# Nanobody recognition of a thiamine-phosphate synthase

The target was a thiamine-phosphate synthase from Chloroflexota, an enzyme of vitamin B1 biosynthesis, possibly represented here by a single domain.

Target sequence: MKIQGIYLIIDPTLTNNRSIFDIASWALSGGVSVIQYRDKISDRSEFLENSFQLKEICDSAEIPFIVNDAVDVALLTNSYGVHLGQSDLPIDYARQILSSDQIVGLSNDGMEQAKESEHKGSDYVAVGAVFPTRSLGKSSRIPVGLKKLEQIVNRMLIPVVAIGGISEDNLYDVRKTGVASACIVSDITLSESPENKVKNLRKIWFDY

The site comprised loops bearing F131, P132, R134, I142, P143 and G145, together with helical residues including L146, K147, K148, Q151 and D173. The binder was a 112-residue nanobody.

Starting sequence: EVQLVESGGGLVQAGGSLRLSCVASGIGSSLDDMAWYRQPPGNERDWVATIIRSSILYADSVKGRFTVSRDNAKNTLYLQMNSLEPEDTATYYCWDIYDEIWGQGTLVTVSS

Predicted structure:
């Protein structure tokens, strides 16, 4: 298994009133390559229970399952790995908790952070937001852009995952930067057919 | 060093049009990843539009009225503003995403 291709984050706030399990199953039927679970609203016991179910779904399709933030849940579910932000548990401490086989990804918004993440032993770096998104917060926040992303790809010796504002309309340009993976959220999870959306995204990704 | 110079601002009646220009200069300058922002009087700088390679995105408030384009031979980014409204009154800035450089701004005033 590798961090590559179409990388989906499932978020219970972005489901268009559908279950996270149905969205995961549809995306897997469409051929998504990685699934991360990100849940900032459920309590910890619900997050753990959902993580077990999502892991079972991903395991049946032989697709990596990544837990966001919660290193303890990643250990308990024996997920493929954990994804951490810059204000989350530092990677050295996460490594003390995780099994040696579990991978760690880190979020970065530029070259300086990406270099530091690689130096600290991250297994992959996520770089974003590439395009403007609501996740940027205030309207004055500035995206990373493709030129900076491309420079980061050229510098890194570990996989780079592009994230932030990626959709069917811009995936081709993201692919051209040489990233290992493109992380797509609402374009898939809010689609009327997540399965068909992922199939379309895969055509763009592999027809490159 | 990369520099950006905006021009084309001025006074226009509501319903009118203006075209803003942003000329990039300096060694290593390019228009690959650019944005337009605006700062209304007494307010924070707001995002208007972004052009990243072939991808163009607009704020909801300007979608359908404003168009971003570039002319790489002239190293110039354009913002075509149609159907202007008084709330479009602002100082408009171009932004070079890669080099992290703002232009000096050009004032647009839309009278009712």
């Amino acid at each position: 298994m590798k961090i590559q291709g179409i990388y989906l984050i499932i978020d219970p706030t972005l489901t268009n009133n559908r279950s996270i399990f149905d969205i995961a199953s549809w995306a897997l039927s469409g051929g998504v390559s990685v699934i991360q679970y990100r849940d900032k609203i459920s309590d910890r016991s619900e997050f753990l229970e959902n993580s077990f179910q999502l892991k079972e779904i991903c395991d049946s399709a032989e697709i990596p399952f990544i837990v966001n933030d919660a290193v303890d849940v990643a250990l308990l579910t024996n997920s493929y790995g954990v994804h951490l932000g810059q204000s989350d548990l530092p990677i050295d401490y996460a490594r003390q908790i995780l099994s040696s086989d579990q991978i760690v990804g880190l979020s970065n918004d530029g070259m300086e952070q990406a270099k530091e993440s690689e130096h600290k032993g991250s297994d992959y770096v996520a770089v974003g937001a590439v395009f403007p998104t609501r996740s940027l917060g205030k309207s004055s926040r500035i995206p990373v852009g493709l030129k900076k992303l491309e420079q980061i790809v050229n510098r890194m010796l570990i996989p780079v995952v592009a994230i932030g504002g990626i959709s069917e309309d811009n995936l081709y340009d993201v692919r051209k930067t040489g990233v290992a993976s493109a992380c797509i959220v609402s374009d898939i999870t809010l689609s009327e057919s997540p399965e068909n959306k992922v199939k379309n995204l895969r055509k763009i990704w592999f027809d490159y | 060093e990369v520099q950006l110079v905006e021009s084309g601002g001025g006074l226009v009646q509501a319903g009118g049009s203006l075209r803003l220009s942003c000329v990039a200069s300096g060694i290593g300058s390019s228009l690959d990843d650019m944005a337009w922002y605006r700062q209304p009087p007494g307010n924070e700088r707001d995002w208007v539009a972004t052009i990243i390679r072939s991808s163009i995105l607009y704020a909801d408030s300007v979608k359908g009225r404003f168009t971003v384009s570039r002319d790489n031979a002239k190293n110039t980014l354009y913002l075509q503003m149609n159907s202007l409204e008084p709330e479009d009154t602002a100082t408009y800035y171009c932004w070079d995403i890669y080099d992290e450089i703002w232009g000096q701004g050009t004032l647009v005033t839309v009278s009712s």

Numbering is sequential along each chain, without an antibody scheme; below, residues numbered up to 100 belong to the binder and those from 130 upward to the target. All structures and outcomes were computed, and none was tested experimentally. Each mutant was built from, and compared with, the best design so far, termed the incumbent.

## CDR2 and its neighbouring loops

The mutant combining R53L in CDR2 with Y98K in CDR3 scored far below the starting design. R53 had rested against target L146 and formed a salt bridge with E150, while Y98 had lain along K147, K148 and Q151. The mutant could not be placed reliably, so its contacts were unknown. Leucine cannot form that bridge, and a lysine beside two target lysines may have been repelled.

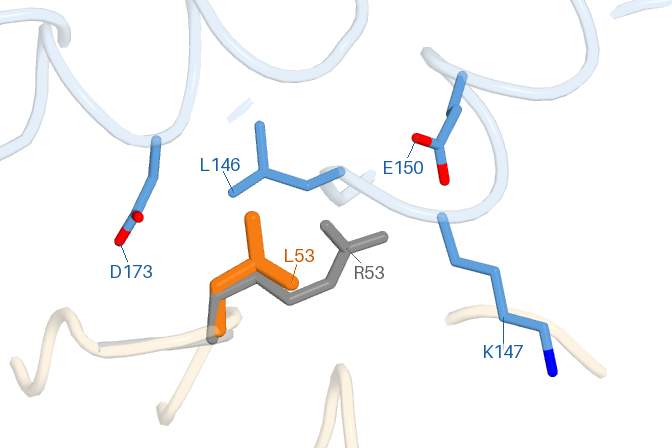
R53L superimposed on the earlier pose near target L146, K147, E150 and D173, with the old side chain gray, the new one orange and target residues blue. Dashes in these pictures mark polar contacts in a single prediction; the text follows the consensus of the predictions, so the two can differ.

G28L in CDR1, together with S55A in CDR2, greatly reduced predicted binding. G28 had only grazed target K147, and S55 had been marginally in contact with F131, N170 and D173. Such slight contacts did not explain why the mutant lacked a dependable pose, although losing glycine's flexibility might have altered CDR1.

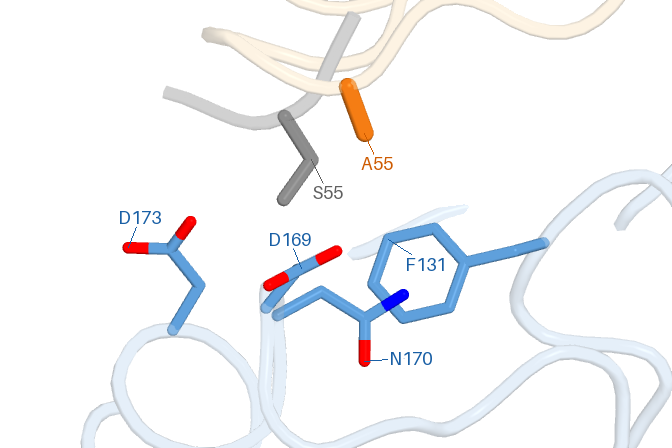
S55A beside target F131, D169, N170 and D173.

Pairing R53D with I97Y in CDR3 was predicted to be strongly deleterious. No reliable complex emerged. Aspartate put a negative charge where arginine had paired with target E150, and tyrosine enlarged a side chain that had rested on P143; either could have been responsible.

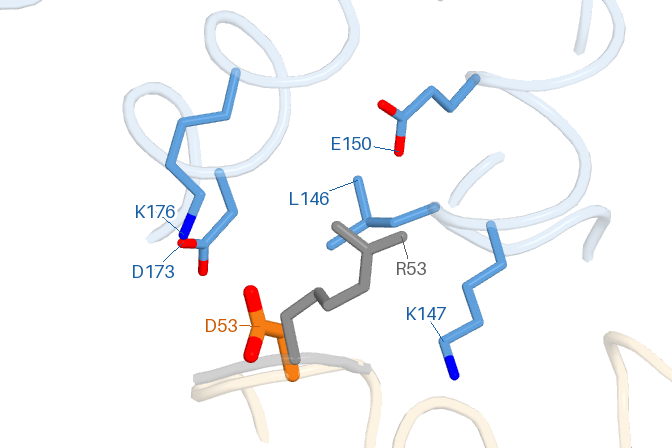
R53D near target L146, K147, E150, D173 and K176.

A mutant with I52M and S54R, both in CDR2, was far inferior by the score. I52 had fitted against target F131, G145 and L146, and S54 had hydrogen-bonded to D173, partly through its backbone. The new arrangement was uncertain, but long, flexible side chains may have suited this close approach poorly, despite arginine's charge complementing D173.

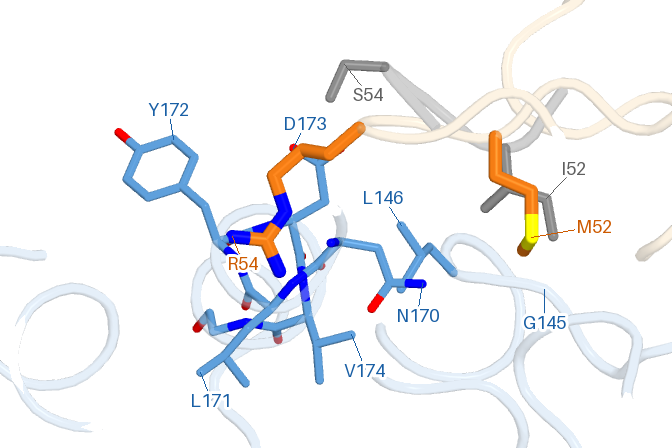
I52M and S54R superimposed on the earlier pose, near target G145, L146 and N170 to R175.

With R53Y and Y98D, the nanobody was much less likely to bind, by the model. Its position on the target again went unresolved. The E150 salt bridge was no longer possible, and aspartate, although opposite in charge to K147 and K148, lacked the broad ring that had covered them.

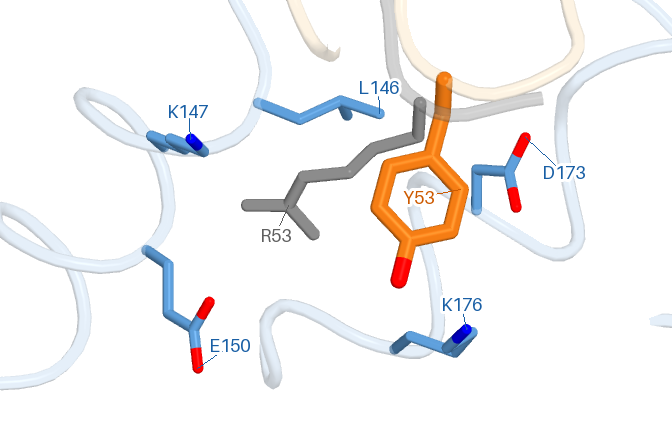
R53Y near target L146, K147, E150, D173 and K176.

## CDR1 and CDR3 at the target's lysines

S30D in CDR1, combined with R53G, left predicted binding essentially unchanged. The hydrogen bond from S30 to target K147 became a salt bridge, whereas G53 gave up the E150 bridge and only brushed L146 and D173. A gain may have offset a loss. R53 was evidently dispensable in this setting, so its removal alone might not account for the earlier declines. The starting design remained the incumbent.

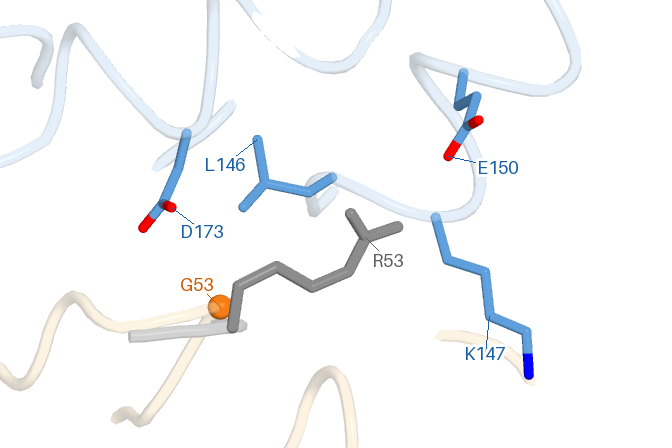
R53G near target L146, K147, E150 and D173.

The CDR1 replacements D32G and D33N scored far below the incumbent. D32 had been at the fringe of target K147, while D33 had contacted G145 and hydrogen-bonded to the backbone of L146 and K147. The mutant had no trustworthy pose. Backbone NH groups at the beginning of a helix often favor a carboxylate, so removing both negative charges here was plausibly costly.

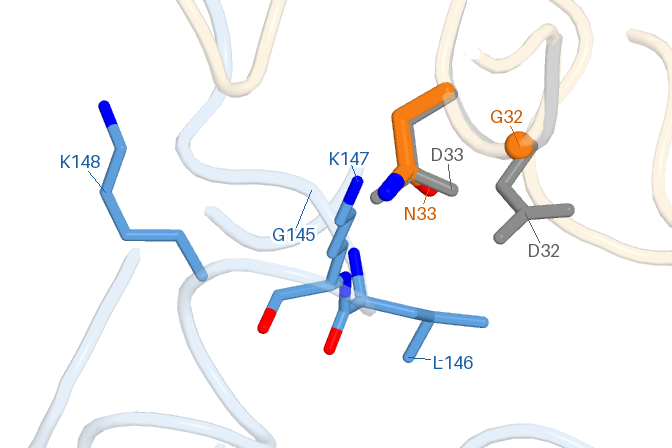
D32G and D33N superimposed on the earlier pose, beside target G145, L146, K147 and K148.

Predicted binding was improved by D33E together with Y98F. The longer glutamate preserved the backbone hydrogen bonds and extended its close contact from target G145 to L146 and K147. Phenylalanine still covered K147, K148 and Q151, suggesting that the tyrosine hydroxyl was unnecessary. The unaltered D32 also settled against K147 and formed a salt bridge. Neither replacement could be credited separately, and both passed into the new incumbent.

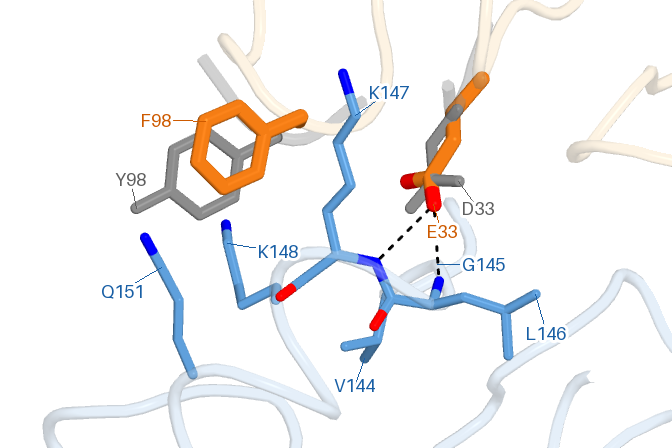
D33E and Y98F beside target V144 to K148 and Q151.

The CDR3 mutant carrying I97Y and E100D was inferior by the score. Tyrosine reached target I142 as well as P143, but D100 had no persistent contact where E100 had formed a salt bridge with K148. The bridge from D32 to K147 also disappeared. Aspartate was probably too short, and the added ring apparently did not compensate.

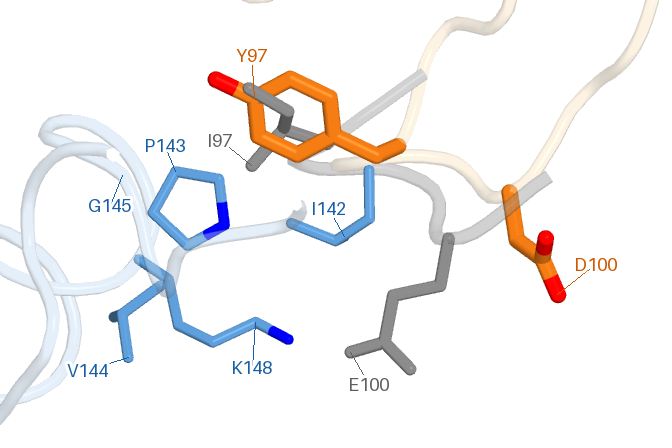
I97Y and E100D beside target I142 to G145 and K148.

## The F131–P143 loop and the adjoining helix

S30T with S55A was predicted to be deleterious. Threonine retained the hydrogen bond to target K147. In this incumbent S55 lay against F131, a contact that became tenuous with alanine. This pointed tentatively to a role for the serine, although threonine's extra methyl group could also have contributed.

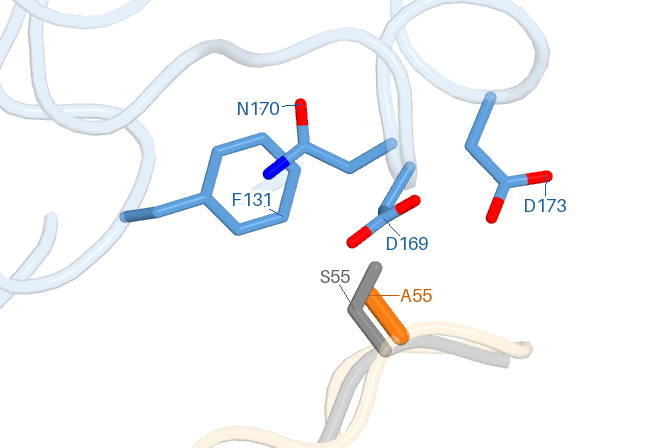
S55A near target F131, D169, N170 and D173.

The CDR2 pair S54W and L57H scored above the incumbent. L57 had contacted target P132, and histidine engaged both P132 and F131, as might suit a flat ring beside proline and phenylalanine. S54 was by now only loosely associated with D173, and tryptophan was no different. The contacts thus suggested histidine as the likelier contributor without isolating it, and both replacements were carried forward.

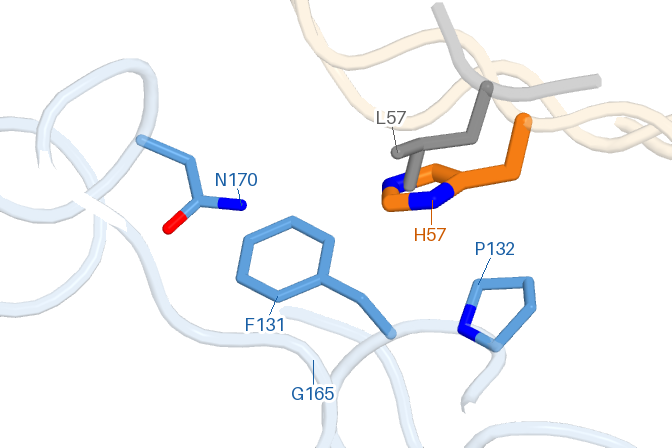
L57H beside target F131, P132, G165 and N170.

S30G combined with I97A sharply reduced predicted binding. Glycine lost the hydrogen bond to target K147. I97 had only skimmed P143, V144 and K148 in this incumbent, and alanine kept faint contact with P143 and K148. These modest differences did not fully explain the drop; greater loop flexibility may have played a part.

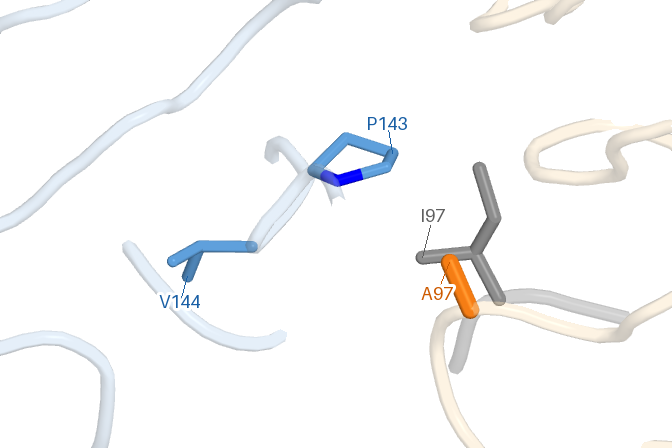
I97A near target P143 and V144.

A mutant bearing S30D and the CDR2 replacement T50V was superior by the score. D30 again turned the hydrogen bond with target K147 into a salt bridge, this time with R53 present. Valine, similar to threonine in shape but nonpolar, stayed against P132, and framework Y37 gained contact with I142. Better charge pairing and a more hydrophobic contact may both have helped. This mutant became the incumbent.

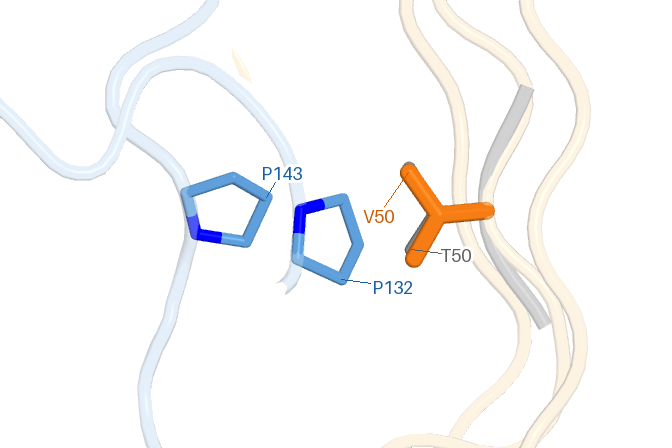
T50V beside target P132 and P143.

## The surroundings of K147

D32Y with F98W made the nanobody less likely to bind, by the model. Y32 did not maintain the contact that D32 had made with target K147, while tryptophan covered the same residues as phenylalanine. New contacts arose from framework D60 to R134, and from E100 and the I97 backbone to K148. They apparently did not outweigh the lost acidic residue or any cost of the larger ring.

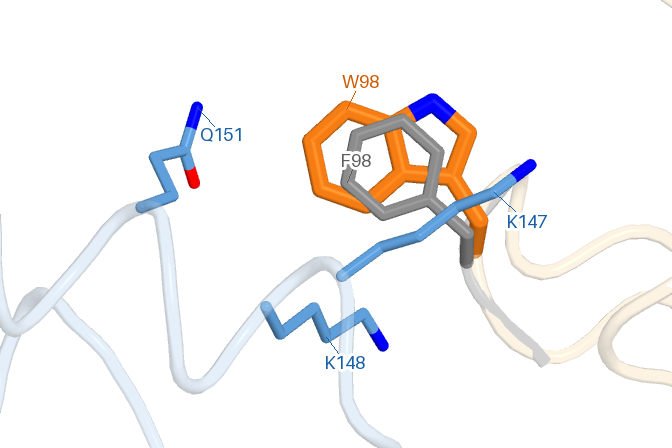
F98W beside target K147, K148 and Q151.

The mutant with D30F and D32N scored far below the incumbent. F30 scarcely reached target K147, forfeiting the salt bridge, and N32 made no lasting contact. Since asparagine is close to aspartate in size, the result suggested that charge mattered here, though the two replacements were not separated.

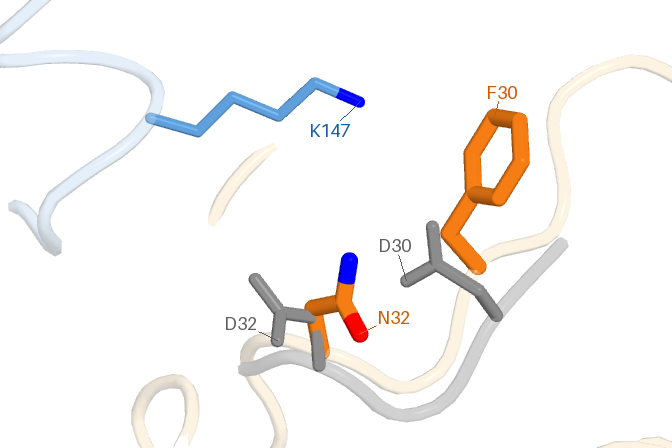
D30F and D32N beside target K147.

Combining D32N with I52K was predicted to be severely deleterious. D32 had lain against target K147, and I52 among F131, P143 and L146. The mutant could not be positioned with confidence. Besides removing negative charge near K147, it would have put a positive charge into a hydrophobic patch, a likely penalty.

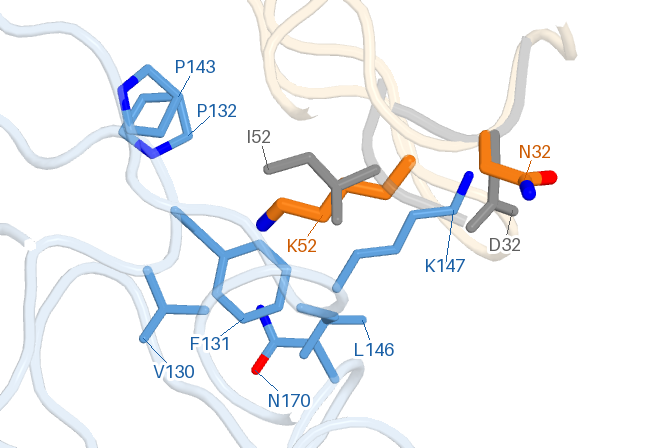
I52K and D32N superimposed on the earlier pose, near target F131, P132, P143, L146 and K147.

## What the site favors

The best design carried S30D, D33E, T50V, S54W, L57H and Y98F. It scored far above the starting design, and its interface was predicted with confidence.

Final sequence: EVQLVESGGGLVQAGGSLRLSCVASGIGSDLDEMAWYRQPPGNERDWVAVIIRWSIHYADSVKGRFTVSRDNAKNTLYLQMNSLEPEDTATYYCWDIFDEIWGQGTLVTVSS

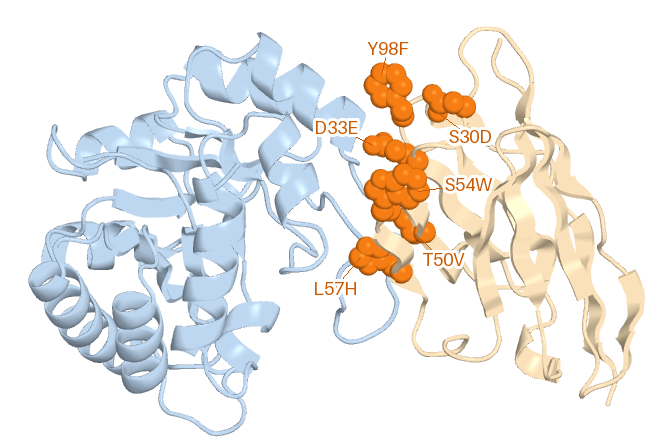
The final complex, with the target pale blue, the binder pale orange and side chains differing from the start shown as orange spheres.

The predictions favored acidic binder residues around the target's lysines: D30 and D32 at K147, E33 at the backbone of L146 and K147, and E100, long enough to reach K148. A phenylalanine at position 98 suited the surface of K147, K148 and Q151.

The neighbouring nonpolar surface favored hydrophobic side chains and rings. W47, V50 and H57 met target P132, I52 sat among F131, P143 and L146, Y37 and W95 contacted I142, and I97 rested on P143. At the margins, S55 touched F131 and hydrogen-bonded to N170, and D60 paired with R134. W54 had no evident interface role.

With the caveat that every replacement was tested in a pair, the predictions argued against neutralizing the CDR1 acids, shortening E100, placing a charge at position 52 or 98, and substantially shrinking or enlarging I97.